An isoleucine set among prolines, on one of the target's loops, is the most distinctive residue of this site. The target is the FHA domain-containing protein FhaB, from the Terrabacteria group, and the sequence may cover just one of its domains. The binder is a helical minibinder of 87 residues. Nothing here rests on measurement: every structure and every effect on binding is a computed prediction.

Target sequence: MDTSRGQIIVQLQGATVQTVDLTADSLTIGRVPDNGLVLPIPPVSRHHAELRLTAQGPVITDLGSTNGTYVGGVRLVAHQEFPLIPGIPVQIGPFVLTYSPT

Starting binder: MSEAERLMLVLVEFFELHAKAFEGDDDEFDEFFLENYEGILQFLKHIFKSFGASKKEQKRIRKLFKKKAKKIYKEAKKARKKRKKNQ

This is the structural model for those sequences.
């Protein structure tokens, strides 16, 4: 039985377009369909970022993306884990991702 | 215009801009195009669910997306062919 540990709310132009339950220990994010969260437009790299669930909550890692991953407007250093904080938006291309623990 | 159609058009705009700017060879362009075409088409399912789009509206929006994507493909291939001929 998968136990949800929160959700990722995906927005485009201020509208919620997808909600993803966090049930696996990791979720890849990218343009192509082998990702767990598919954001299917060219500003998003094929394998853009990875979300991992840790004991202290989810962390996000940019995988060397072309256009970067931004948390609260600040570009992440590639391959470094950064904690997701509820209420602090993550931007990947034109998409805004928000972590909701419940 | 419905919110679902508006959001589909946003995705098309990004698709078109990057198709026009694509610098790889023709095989790379065709792979790029197919990935985005199929990806957007699948993503529309999420948009339709989020906004409760009727089956009639879903069919209309998918048809409109396909029409716009075919136009993007034709125009990009024509421009790419013209550029190679002029080199």

In the starting model, the binder's first helix lays L7, V10 and L11 over the target's L12, Q13, A15 and I41, while binder F14 and H18 cover the target's I41 to P43 loop, with F14 also reaching P94. The second helix runs from E35, beside the target's arginines, through I40 and F43 to H46, I47 and S50, along the target strand carrying V17 and Q18.

E35D is predicted to leave the binder's hold on the target looser than that of the starting design, the initial running best. Binder E35, in the second helix, forms salt bridges with target R31 and R46 and rests against target V32. Aspartate keeps the charge but is one carbon shorter, so reach may matter, though the mutant yields no reliable pose in which to check.

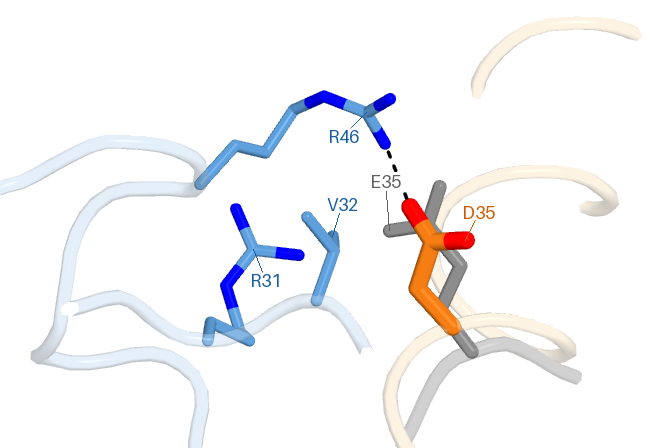
E35D beside target R31, V32 and R46, with the old side chain in gray, the new one in orange and target residues in blue. In every panel, a dashed line is a polar contact in that particular model; the discussion ignores those that don't recur across predictions.

If N36G is engineered into this binder, the target is expected to find it a far tighter partner. Binder N36 lies against target P42, whereas glycine only grazes target P40, and binder F15 now reaches P42. Removing the side chain plausibly lets the helices settle more closely around the proline-rich loop. This mutant becomes the running best.

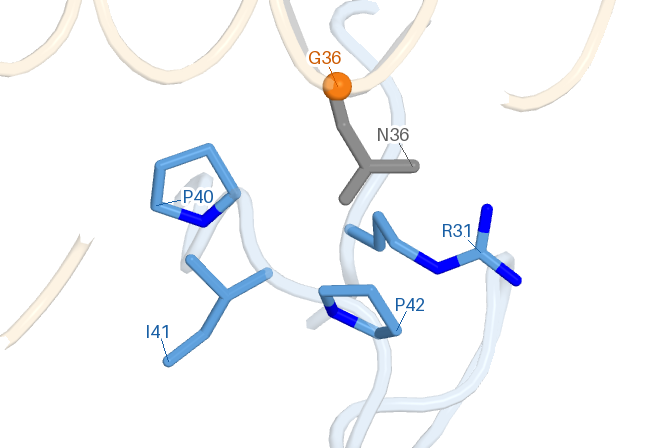
N36G with target R31, P40, I41 and P42.

Together, E35D, H46P and S50E render the binder far less potent at binding the target in the prediction. Binder D35 keeps target R46 and V32 but loses R31. Binder P46 still meets target Q18, although proline tends to disrupt a helix. Binder E50 gives up serine's hydrogen bond to the target's V17 backbone and merely brushes T19. This mutant alone cannot apportion the loss.

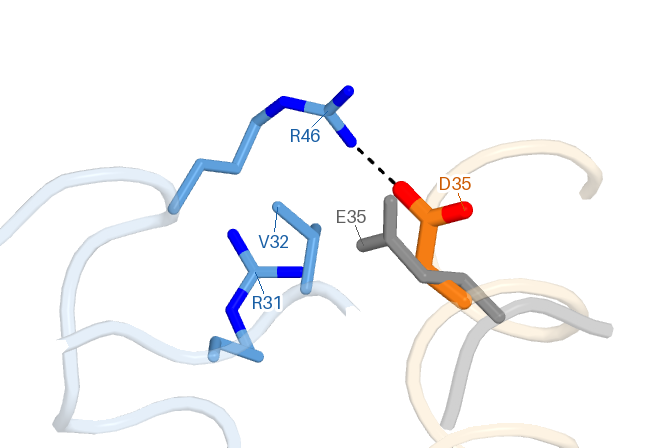
E35D with target R31, V32 and R46.

With G39A, I40Q and R83L combined, predicted binding worsens. Binder A39 makes fuller contact with target P40 than glycine does. Binder Q40 trades isoleucine's contact with target I41 for contact with P40 and a hydrogen bond to its backbone. Position 83, in the third helix, has no lasting target contact either way. Binder L11 also loses target I41, and binder F15 loses P42, so the new polar bond may not repay the lost nonpolar contact.

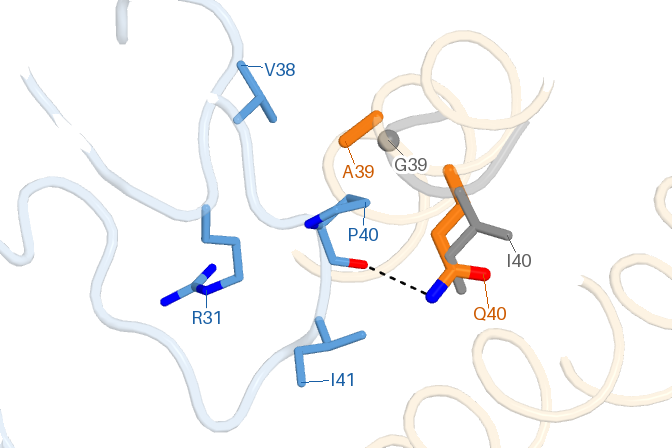
I40Q and G39A with target R31, V38, P40 and I41.

Taken alone on the N36G background, E35D is predicted to bind the target far less tightly than the running best. This time there is a pose to read: binder D35 keeps the salt bridge to target R46 but loses R31 and V32. The shorter side chain apparently cannot span both arginines.

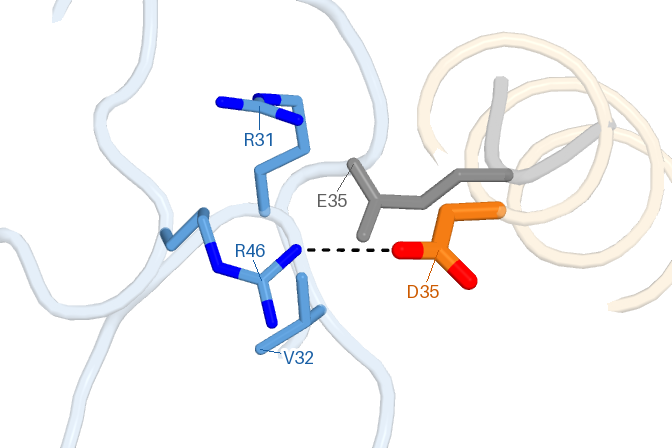
E35D with target R31, V32 and R46.

H46P leaves the modelled hold on the target far looser than the running best's. Binder H46 rests against target Q18, whereas proline only skims V17 and Q18, and binder S50 loses its side-chain contact with target V17. Proline lacks the backbone NH that a helix needs, so it probably distorts the stretch that lines the target strand.

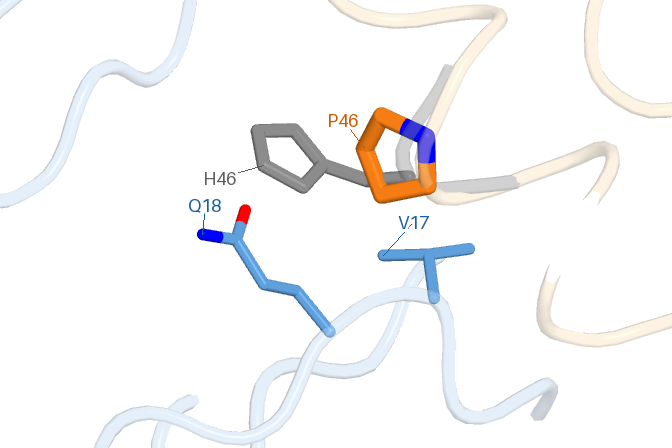
H46P with target V17 and Q18.

If E35A is built into the binder, the target is predicted to find it a much looser partner. Alanine has neither charge nor reach, and it keeps none of glutamate's contacts with target R31, R46 and V32. Read alongside E35D, this suggests that binder position 35 needs both an acid and enough length to deliver it.

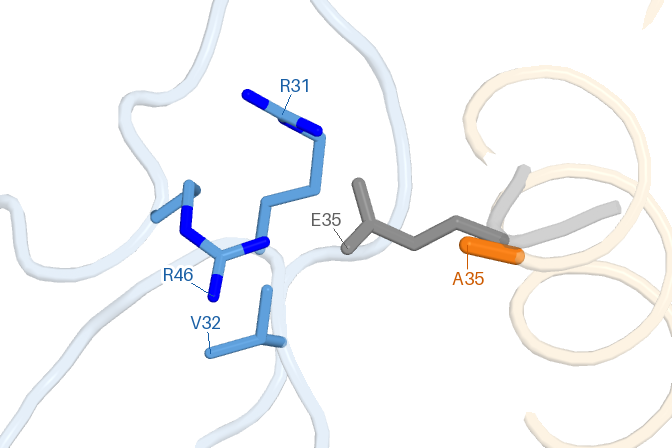
E35A with target R31, V32 and R46.

H46W renders the binder far less potent in computed binding. The contact of binder H46 with target Q18 gives way to a complex that cannot be placed with confidence. Tryptophan may be too bulky beside the strand, but no contacts are available to confirm that. Both single substitutions here fall well short of histidine.

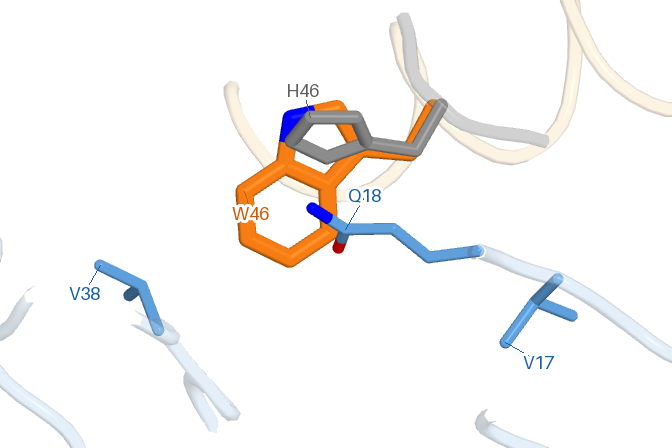
H46W with target V17, Q18 and V38.

For H18F, G36K and F43V together, predicted binding worsens sharply. In the running best, binder H18 covers target P42 and P43, binder G36 sits close to target P40, and binder F43 spans target V17, P40 and F95. Lysine restores bulk where its removal helped, and valine shrinks a broad hydrophobic side chain. Either could hurt, but the pose is too uncertain to separate any of the three mutations.

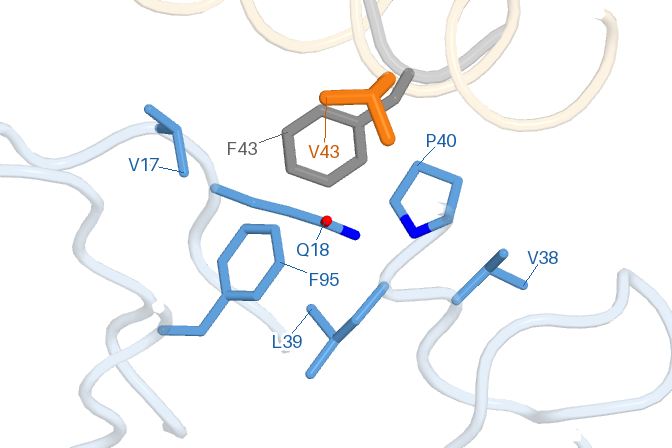
F43V, with the mutant laid onto the earlier design's pose, beside target V17, Q18, V38, L39, P40 and F95.

Taken as a set, F14Y, F15Y and H18Y may well bind the target more tightly than the running best, according to the prediction. All lie in the first helix. Binder Y14 keeps target I41, P43 and P94, binder Y18 keeps target P42 and P43, and binder Y15 touches target P42 more lightly than phenylalanine does. Aromatic rings generally stack well on prolines, but these contacts neither explain the gain nor single out a mutation. All three are carried forward.

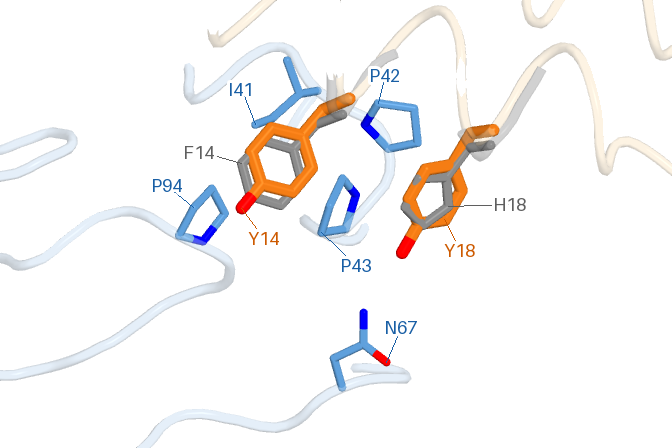
F14Y and H18Y with target I41, P42, P43, N67 and P94.

I40Q leaves the predicted hold on the target looser than that of the new running best. Binder Q40 again leaves target I41 to lie against P40 and hydrogen-bond to its backbone. Binder Y15 gains contact with target P42, but binder L11 once more loses target I41. With the mutation now isolated, the likely lesson is that hydrophobic cover on I41 is worth more than this hydrogen bond.

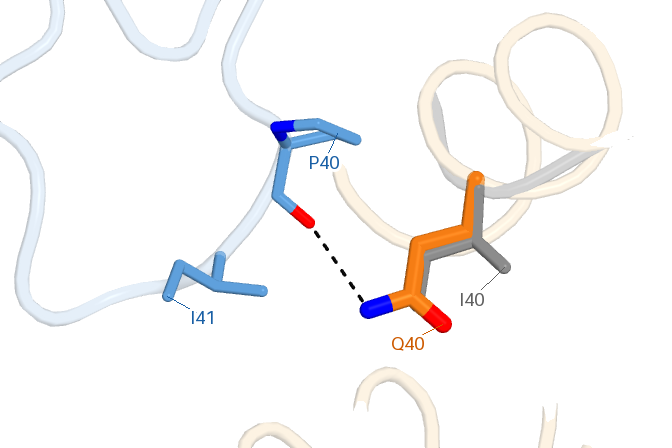
I40Q with target P40 and I41.

If Y14I, K20L and S50E are engineered in together, the target is expected to find the binder a tighter partner. Binder I14 keeps target I41, P43 and P94, so these contacts need no aromatic ring. Binder position 20 stays clear of the target. Binder E50 replaces serine's backbone hydrogen bond at target V17 with a longer grip, lying along T16, V17 and Q18 and hydrogen-bonding to both the backbone and side chain of T19.

That grip is the most visible change, though no mutant isolates it. Its earlier appearance in a far weaker design came with E35D and H46P, each very costly alone. This triple mutant becomes the running best.

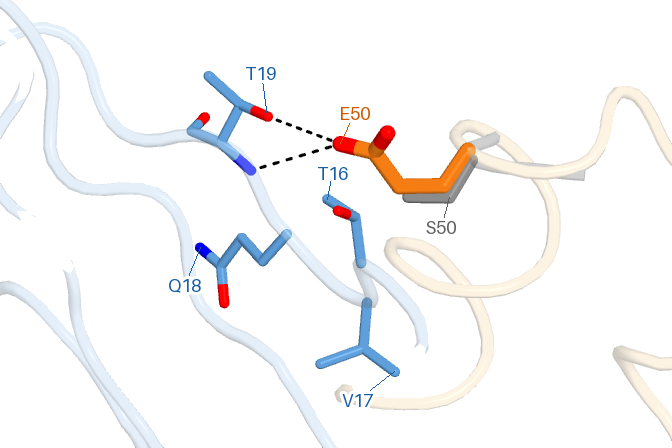
S50E with target T16, V17, Q18 and T19.

Y15E, F43N and E50R jointly render the binder far less potent in the model. Binder E15 makes fuller contact with target P42. Binder N43 keeps target P40 and hydrogen-bonds to Q18 and the V38 backbone, but abandons V17 and F95. Binder R50 retains only target T16 and loses the bonds to T19. The new hydrogen bonds do not appear to offset what is lost at the hydrophobic patch and the strand.

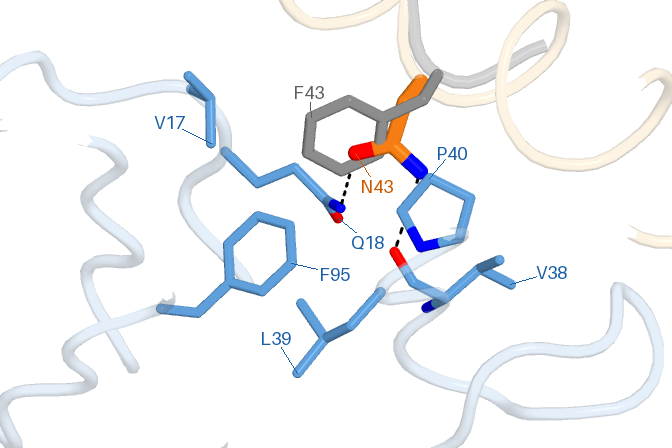
F43N with target V17, Q18, V38, L39, P40 and F95.

When H46R, E50I and F51W are combined, computed binding worsens. The binder's new arginine still meets target Q18. Binder I50 lies along target T16 to Q18 but cannot form the hydrogen bonds to T19. Binder W51 turns a faint touch into contact with target A15 and a hydrogen bond to the T16 backbone, and binder E3 also gains A15. Losing T19 may outweigh these additions, although the change at binder position 46 could contribute.

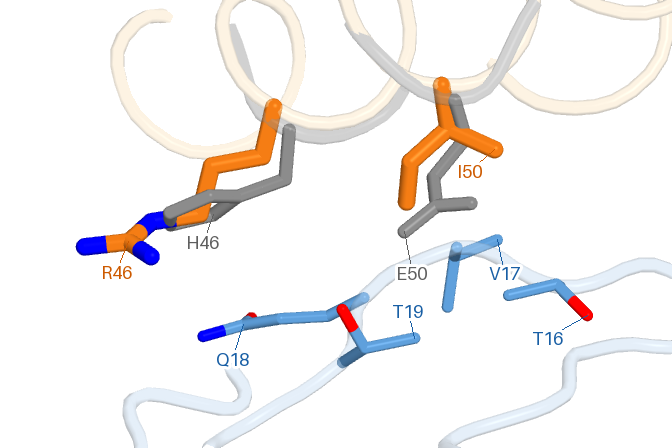
E50I and H46R with target T16, V17, Q18 and T19.

Taken together, L11F, G36P and F43L are predicted to bind the target much less tightly than the running best. Binder F11 keeps target L12 and I41 and adds F95, and binder R6 gains a hydrogen bond to target Q13. Binder L43, however, keeps only target P40 and F95, losing V17, while P36 puts a rigid ring into the second helix and just grazes target P40 and P42. The smaller side chain at 43 and the helical proline are both plausible causes.

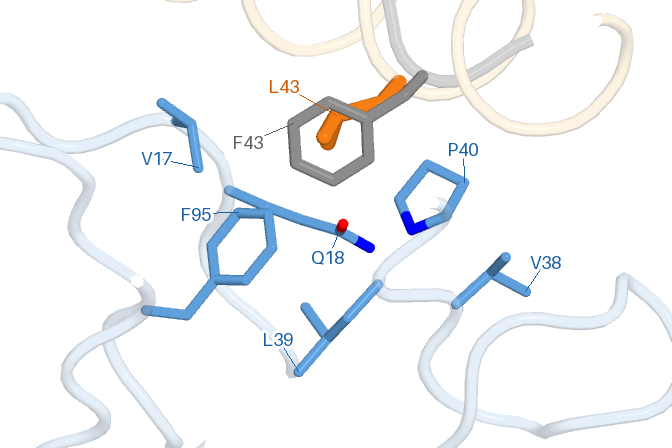
F43L with target V17, Q18, V38, L39, P40 and F95.

Y15D, F32L and E50R leave the predicted hold far looser than the running best's. Binder D15 makes no lasting contact, and binder L32 leaves target P42 for a slight touch on target R46. Binder R50 meets target V17 and hydrogen-bonds to the T16 backbone, but loses T19. Elsewhere, binder I40 gains target P42 and binder H46 bonds to the target's V17 backbone, while binder L7 loses V17 and binder I14 loses target I41 and P94. Such scattered changes suggest that the whole binder shifts.

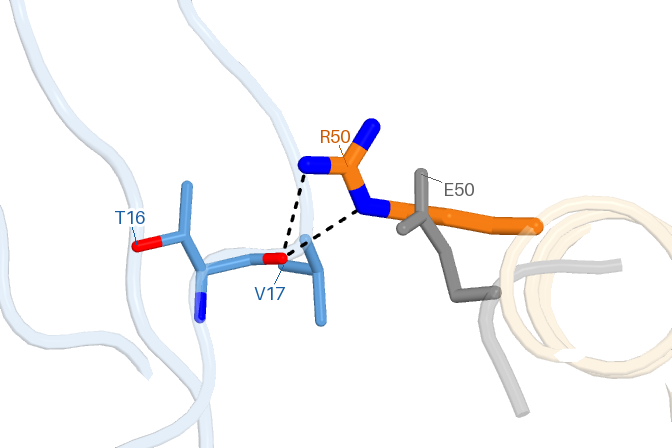
E50R, with the old binder laid onto the new pose, beside target T16 and V17.

If I14Y, F43L and H46P are introduced together, the target is expected to find the binder a far looser partner. Binder Y14 makes the same contacts as isoleucine. Binder L43 again loses target V17, binder P46 stays against target Q18, and binder E35 slips off target V32. H46P is very costly alone on an earlier background, so the loss cannot be pinned on F43L.

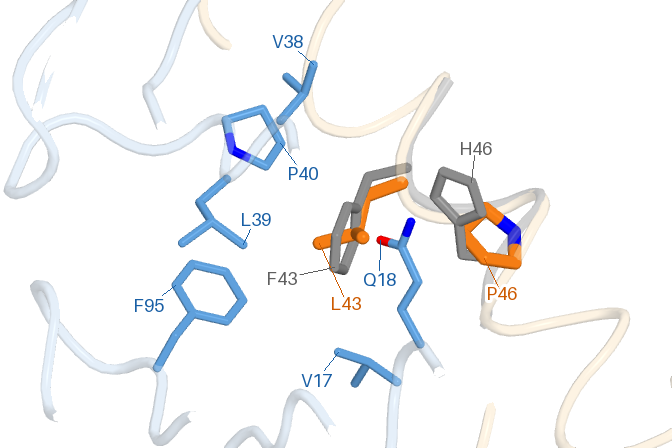
F43L and H46P with target V17, Q18, V38, L39, P40 and F95.

E50D renders the binder far less potent in predicted binding. Binder D50 keeps the negative charge, but its only contact is a hydrogen bond to the target's Q18 backbone. Gone are glutamate's fit along target T16 to Q18 and its bonds to T19. As at binder position 35, the extra carbon seems essential for the acid to reach its partners.

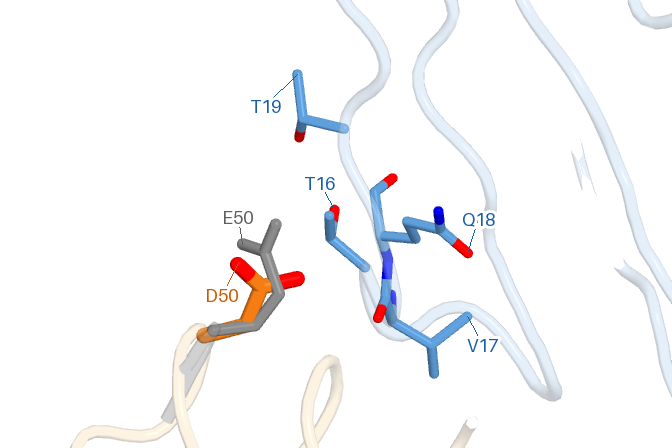
E50D with target T16, V17, Q18 and T19.

The best design overall is the one produced by Y14I, K20L and S50E. Relative to the start it carries F14I, F15Y, H18Y, K20L, N36G and S50E. It is predicted to bind far better, and its modelled interface is a confident one.

Final binder: MSEAERLMLVLVEIYELYALAFEGDDDEFDEFFLEGYEGILQFLKHIFKEFGASKKEQKRIRKLFKKKAKKIYKEAKKARKKRKKNQ

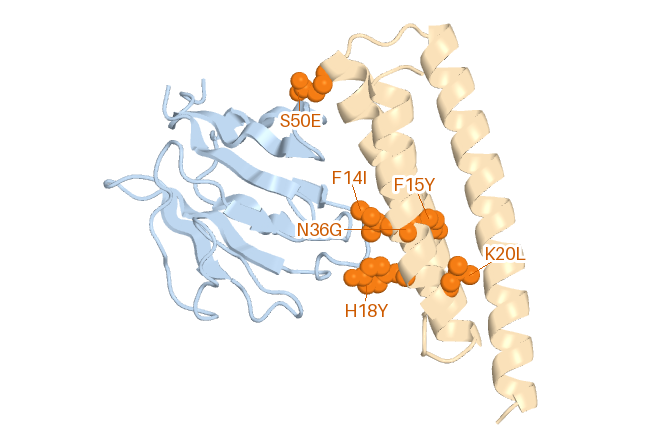
The whole final complex, with the target in pale blue, the binder in pale orange and side chains that differ from the start as orange spheres.

The predictions favor a binder with a hydrophobic face between two glutamates. Binder E35 bridges target R31 and R46, and binder E50 follows the target strand to hydrogen-bond with T19. Aspartate appears too short at either position. In between, the models favor glycine at binder position 36, beside the proline-rich loop, isoleucine at 40 against target I41, and histidine at 46 against target Q18. Phenylalanine at 43 spans target V17, P40 and F95, and every mutant with a smaller residue there fares far worse, though always alongside other mutations.

The rest of the modelled interface is mostly nonpolar. Binder L7, V10, L11 and I47 cover the target around L12 and V17, binder position 14 meets target I41, P43 and P94 with either an aromatic or a branched side chain, and binder Y18 and F32 lie against the loop's prolines. The predictions argue against proline in the second helix, tryptophan at binder position 46, shortening either glutamate, and trading hydrophobic cover for a new hydrogen bond.